Designing a minibinder for a YraN family protein

The target was a YraN family protein from Rhodanobacteraceae.

Target sequence: MRAAGALFEQRACAELQRAGLKLLDRNYTTRYGEIDLVMLDRDTVAFVEVRHRLTNSHGHAATTVTASKQRKLVQTAELWLATHPYYGNHPCRFDVVSYDGPVDRAEMAWWKQAFDAM

Starting binder sequence: MSLLAELEKFKSQVEKGEFSNWQEVYAQLKIIAKHYEAEIIDSPDLDAWVIKDNLFEVVEDGDEDKEYLLEILQKAIDLVKKNQ

In silico complex, binder last:
Amino acid sequence: MRAAGALFEQRACAELQRAGLKLLDRNYTTRYGEIDLVMLDRDTVAFVEVRHRLTNSHGHAATTVTASKQRKLVQTAELWLATHPYYGNHPCRFDVVSYDGPVDRAEMAWWKQAFDAM
Amino acid sequence: MSLLAELEKFKSQVEKGEFSNWQEVYAQLKIIAKHYEAEIIDSPDLDAWVIKDNLFEVVEDGDEDKEYLLEILQKAIDLVKKNQ
């Protein structure tokens, strides 16, 4: 169950760290929702959703975060910022890291600022 | 009813547009996803667990992509047949 999800979160974290981002938090969970990774990209706090889809029904749909999911992510991110005041005035964004295909050969893509948070 | 029969029936219902709205789809999908999870609880196959996550995520995220749902359901059907 959790082994596949944890694997892709670990892979995403490693890939983002190789790109120069720093890990600030992971699996941040509230009653409003969960954020998989919180990363620092220079002065910007990136709230990262990691997704894995077994099927390759791509394009826009594979990377689109639904309005319901966007609301949960925003609420959870606001709480993270409120409880980490050092970062309260940093710019922030929401990213998606997607993995498409079977676990042993999934293709990774990183979508910076996958949606505009209001 | 067997998990396979439930999956095939549900997939056919989605294909034929037999649900009035997405909330009816999610209600049935949640039932099927729970049955699927129970059937695969001891499976070593990580793809089986990814399918479980994908089924629940359609409900949790309010995903309305019919083609995607049909593809996940077919993958679930194929996996269940493989294990028979």

All structures here were modeled, so each effect on binding should be read as a prediction and not as a measurement.

1. The first step, E71D in helix 4 of the binder, was predicted to be neutral. The glutamate had rested against target T55, and the shorter aspartate kept that contact while adding a hydrogen bond to the same residue. The extra bond brought no evident advantage, and the starting design remained the reference.

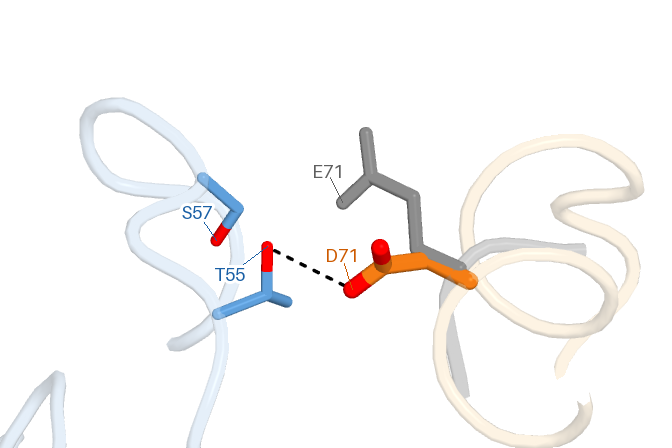
E71D beside target T55 and S57, with the old side chain in gray, the new one in orange and target residues in blue. These views use one predicted model apiece and draw its polar contacts as dashes; the text follows the consensus of the predictions, so the two can differ.

2. K75I was predicted to be tolerated. The lysine had lain against target L54 and T55, whereas isoleucine reached only L54. Binder V50 and N54 gained packing contacts, but binder D47 lost its hold on target L54, P102 and V103. These shifts may have offset each other, and the substitution was not kept.

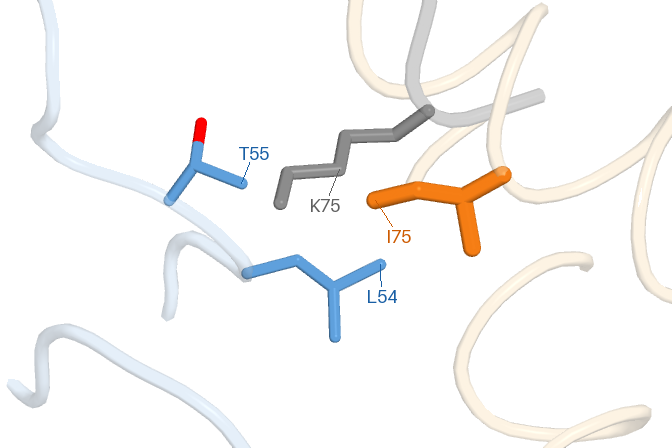
K75I with target L54 and T55.

3. Lengthening an acid in helix 3, D61E, was predicted to be harmless but no improvement. Glutamate preserved the backbone hydrogen bond to target T66 and the packing on target K69, and formed a salt bridge with target R51. It also approached the like-charged target E49, while binder D63 lost its salt bridge to target R53. The electrostatic gains and costs plausibly canceled, and the reference stood.

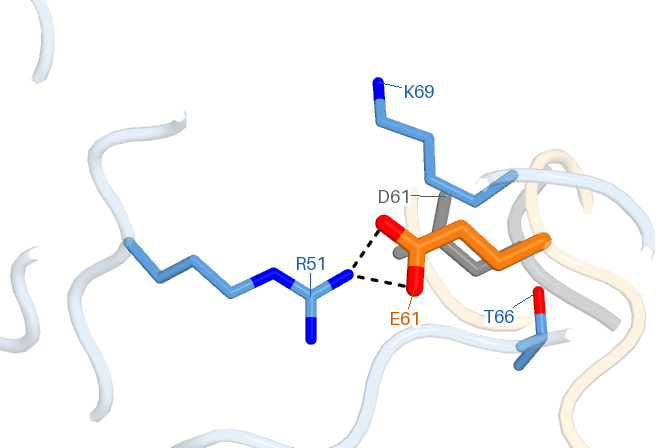
D61E among target R51, T66 and K69.

4. Together, D47I, V50T and D61S were expected to hurt binding and were set aside. No reliable bound arrangement emerged, so the new contacts were unknown. In the reference, D47 had hydrogen-bonded to the backbone of target V103, V50 had packed on target H52 and L54, and D61 had met target T66 and K69. An isoleucine side chain cannot hydrogen-bond, but the loss could not be assigned to any one substitution.

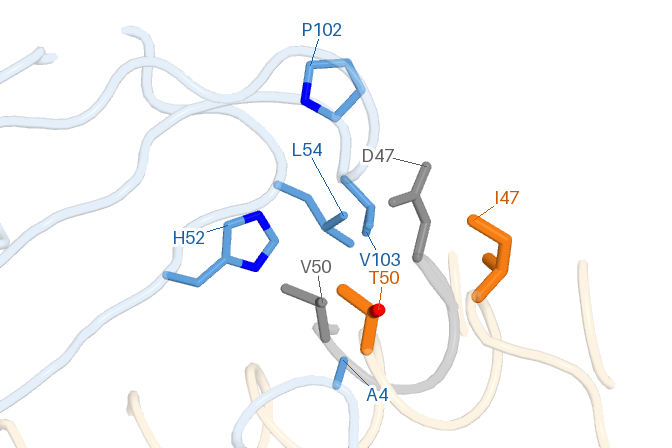
V50T and D47I near target A4, H52, L54, P102 and V103.

5. The combination of N54D, E60D and D61E was predicted to be deleterious, and its placement on the target was uncertain. Binder N54 had hydrogen-bonded to the backbone of target H52 and L54, and aspartate lacks the amide's ability to donate such a bond. The bond from binder E60 to target K72 had used the binder's main chain. Since D61E alone had been neutral, suspicion fell on the other two or on the combination. None was kept.

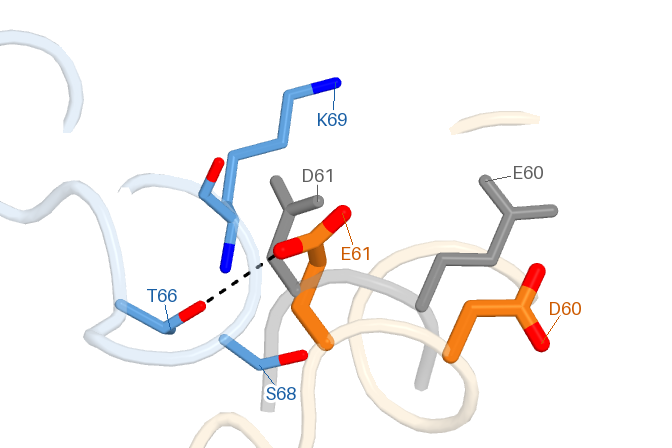
D61E and E60D near target T66, S68 and K69.

6. W49R, D61G and E71K were jointly predicted to diminish binding and were discarded. The model could not dock this variant with confidence. It lacked the tryptophan that had lain on target M1, had a flexible glycine in the helix beside target T66 and K69, and reversed the charge next to target T55. Any of these could have contributed.

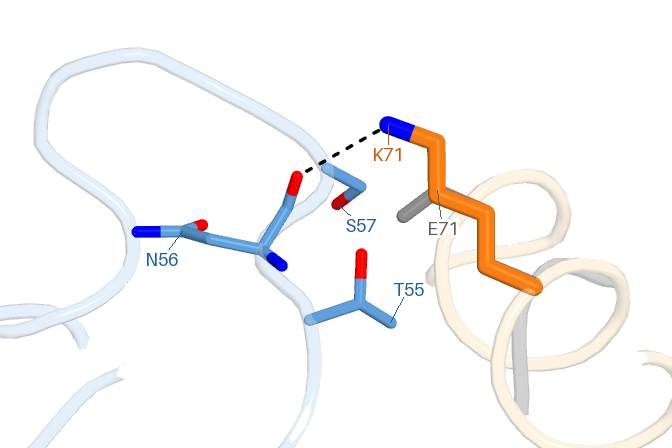
E71K with target T55, N56 and S57.

7. Y68F was predicted to be neutral. The tyrosine had both packed against target R53 and hydrogen-bonded to it, and phenylalanine kept only the packing. This suggested that the aromatic ring, a good partner for the flat guanidinium group of arginine, mattered more than the hydroxyl. The reference retained its tyrosine.

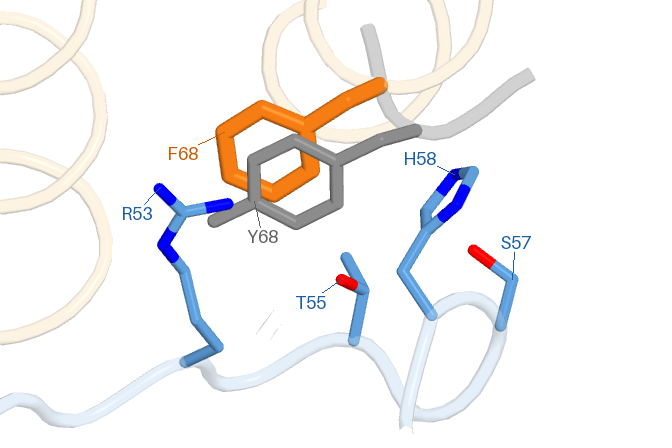
Y68F with target R53, T55, S57 and H58.

8. On its own, V50Y was predicted to be damaging, and it was rejected. The valine had fitted against target H52 and L54, but with tyrosine no dependable complex was obtained. A likely explanation was that this part of helix 3 lay too close to the target to admit a large ring.

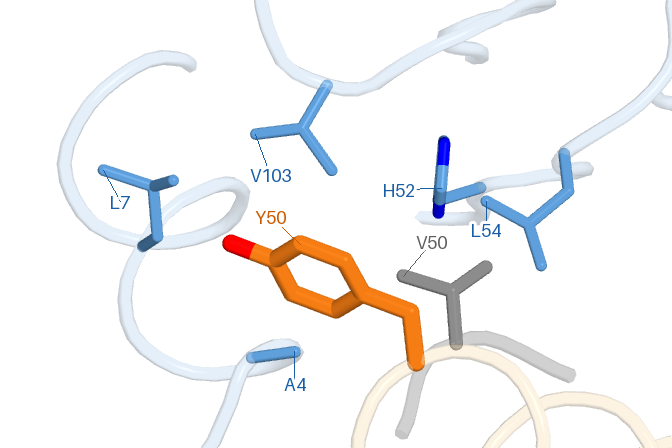
V50Y among target A4, L7, H52, L54 and V103.

9. The next step combined L46F, K52D and E57D and was expected to hurt. The binding mode was left unresolved, and the reference was unchanged. Of the original residues, L46 had packed on target V103, E57 had only grazed target H52, and K52 had made no lasting contact. Added bulk beside V103 or altered charge along helix 3 might have been responsible, but the two were not separated.

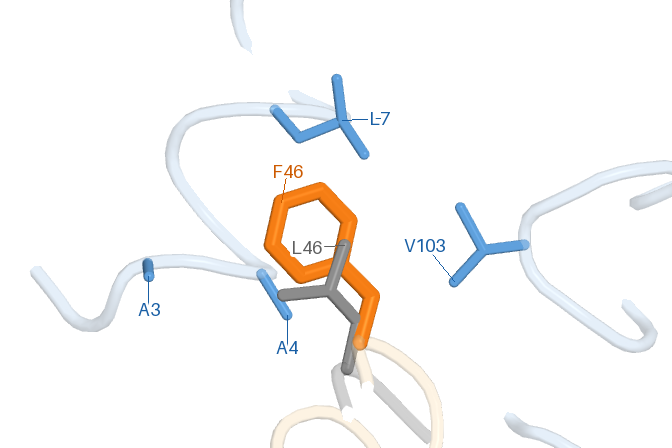
L46F near target A3, A4, L7 and V103.

10. E37D, L46K and Y68R were predicted to be harmful as a set and were dropped. Binder E37 had had no stable contact with the target. The other substitutions put a charge where leucine had met the nonpolar target V103, and an arginine where an aromatic ring had met the positive target R53. Both were plausible mismatches, although no trustworthy complex was available to show either.

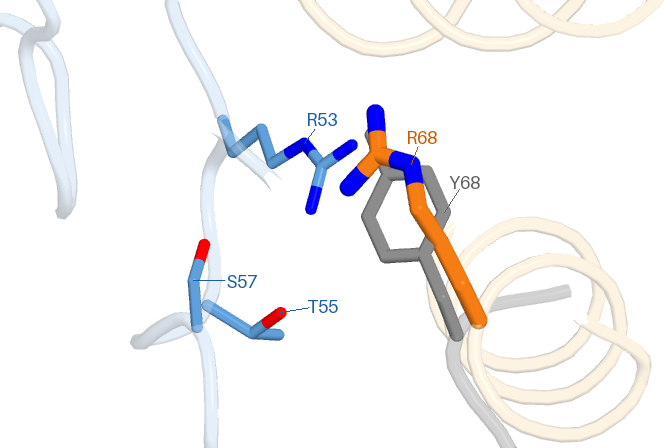
Y68R with target R53, T55 and S57.

11. The charge reversal D53K was predicted to be tolerated. The aspartate had made no consistent contact, and the lysine merely brushed target G5 and V50, while binder N54 gained packing on target R53. The position seemed peripheral enough in this arrangement to accept either charge. The reference stayed as it was.

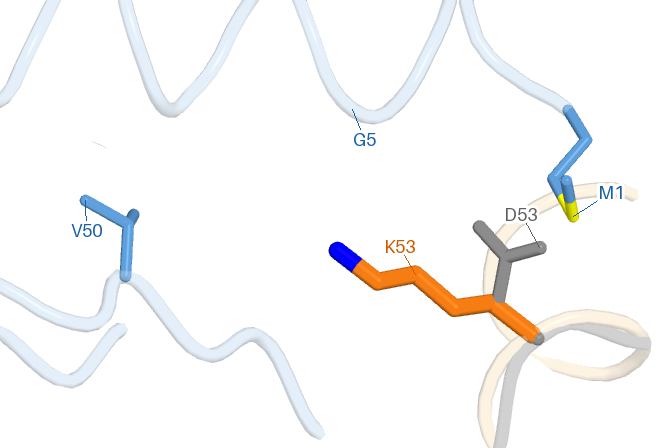
D53K near target M1, G5 and V50.

12. Although chemically conservative, N54Q was predicted to diminish binding and was not adopted. The asparagine had hydrogen-bonded to the backbone of target H52 and L54, and the glutamine variant could not be positioned reliably. Backbone partners have little freedom to adjust, so one extra methylene may have carried the amide out of register.

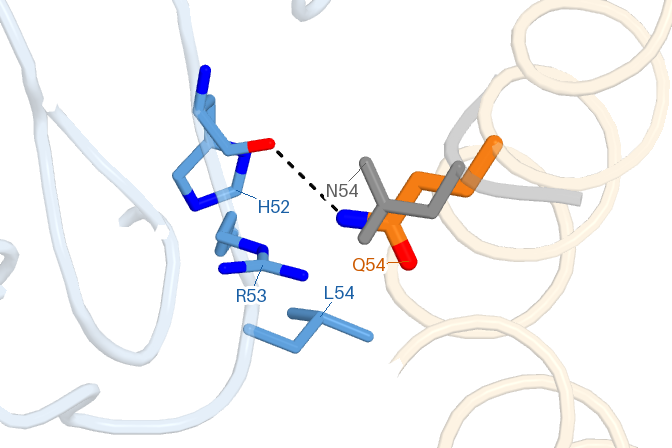
N54Q beside target H52, R53 and L54.

13. A deleterious effect was predicted for D47I, V50L and E60W together, and they too were left behind. The substitutions removed the carboxylate near target V103, enlarged the side chain facing target H52 and L54, and placed a bulky ring on the residue whose backbone had bonded to target K72. Crowding at binder position 50 would have agreed with step 8, but without a credible bound structure the cause stayed open.

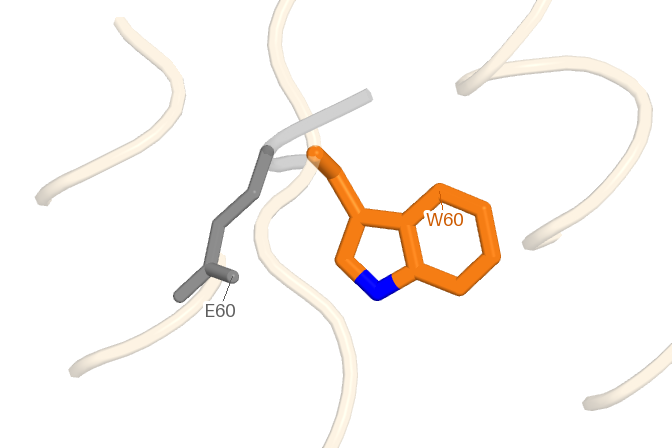
E60W, with no target residue close enough to be drawn.

14. G62E, in the loop after helix 3, was predicted to boost binding and became the new reference. Glycine had scarcely reached target T66, whereas glutamate hydrogen-bonded to target T66 and S68 and formed a salt bridge with target K72. An acid appeared well suited to this patch of hydroxyl and amino groups. The binder also shifted: its D47 left target L54, P102 and V103, while its V50 met target V103 and its D53 engaged target A4. The benefit may therefore have extended beyond the loop.

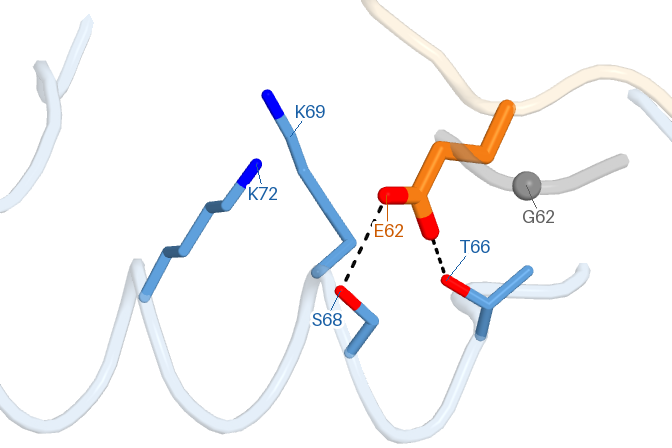
G62E with target T66, S68, K69 and K72.

15. L46D, V50I and E62N were predicted to be harmful in combination, and the reference kept E62. Asparagine made only slight contact with target S68, giving up the glutamate's hydrogen bonds and salt bridge. D46 brought a charge against target V103, where the leucine had no longer made steady contact, and I50 spread onto target F8, H52 and R53 in addition to L54 and V103. As the binder moved, its D47 regained its earlier contacts, but its D53 left target A4 and its N54 lost the bond to the backbone of target L54. The broader packing apparently did not make up for the polar losses.

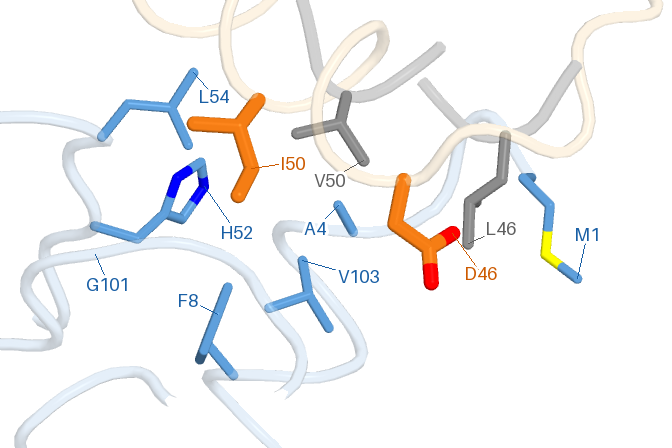
V50I and L46D near target A4, F8, H52, L54 and V103.

16. Y36F, V50S and I51M were together predicted to be strongly beneficial, and all three entered the reference. Valine had packed on target L54 and V103, while the smaller serine kept L54 and hydrogen-bonded to target H52. Methionine lay against target L54, which isoleucine had hardly reached. Neither aromatic residue at binder position 36 made steady contact. The binder shifted, restoring the contacts of its D47 with target L54, P102 and V103, while its D53 left target A4 and its E57 lost a bond to the backbone of target H52. A small polar residue beside a flexible nonpolar one may have seated helix 3 better, though no substitution was tested alone.

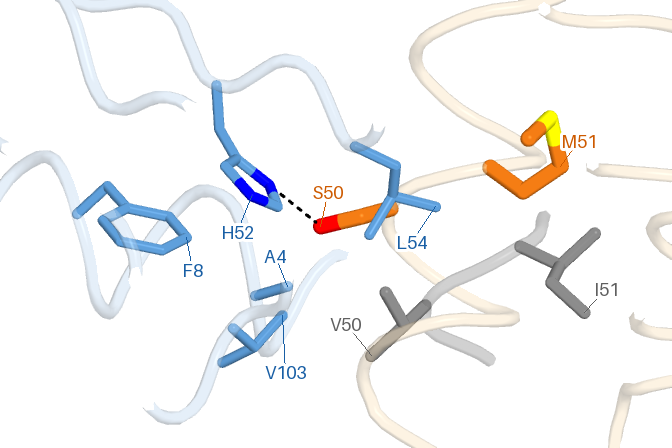
V50S and I51M among target A4, F8, H52, L54 and V103.

17. D65E, E67I and I72Q were expected to hurt and were not retained. Binder D65 had packed on target H60, a contact that glutamate did not maintain. Binder position 67 stayed clear of the target, and position 72 still only skimmed target T55. Binder N54 and K75 gained some packing, but binder E71 lost its hydrogen bond to target T55 and its packing on target S57. A disturbance of the loop and helix 4 was a plausible cause, with no single substitution identified.

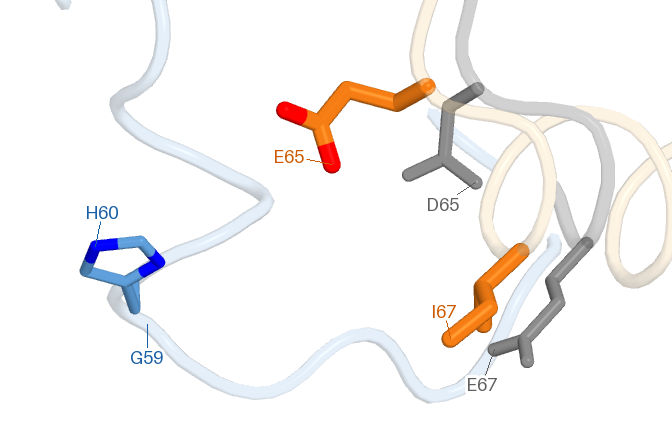
D65E and E67I near target G59 and H60.

The best design was that of step 16, carrying Y36F, V50S, I51M and G62E. It was predicted to bind far better than the starting design, and its interface was modeled with confidence.

Final binder sequence: MSLLAELEKFKSQVEKGEFSNWQEVYAQLKIIAKHFEAEIIDSPDLDAWSMKDNLFEVVEDEDEDKEYLLEILQKAIDLVKKNQ

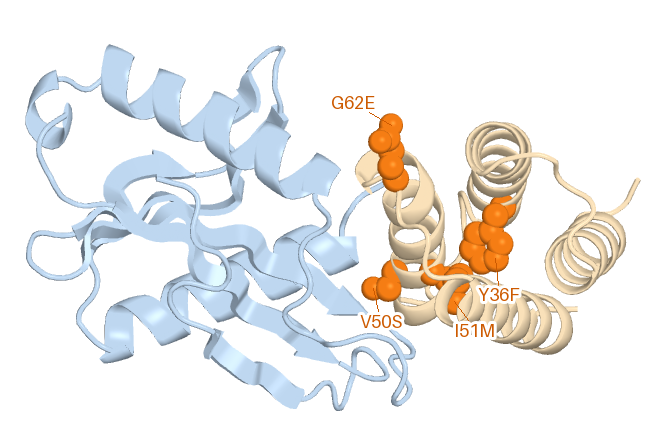
The whole final complex, with the target in pale blue, the binder in pale orange and the side chains that differ from the start as orange spheres.

For this target, the predictions favored a helix laid closely against target H52 and L54. Binder position 54 called for asparagine, which bonded to the backbone of both. Position 50 did best as a small, hydrogen-bonding serine, accompanied by methionine at 51 against target L54, although these arrived together with F36. Binder L46 and D47 met target V103, and binder W49 covered target M1. Every variant altering these three fared worse, but none was altered alone.

Further along, the backbone of binder E60 and D61 bonded to target K72 and T66, and glutamate was favored over glycine at binder position 62. In the final model that glutamate only packed on target S68, so its salt bridge was not a fixed feature. Binder D65 lay against target H60. In helix 4, the predictions supported an aromatic ring at position 68 against target R53, and either acid at 71 beside target T55.

The clearest things to avoid were a large ring at binder position 50 and a longer amide at 54. Charge at 46 and positive residues at 68 or 71 were also disfavored, though only in combinations. An added hydrogen bond or salt bridge did not by itself ensure stronger predicted binding.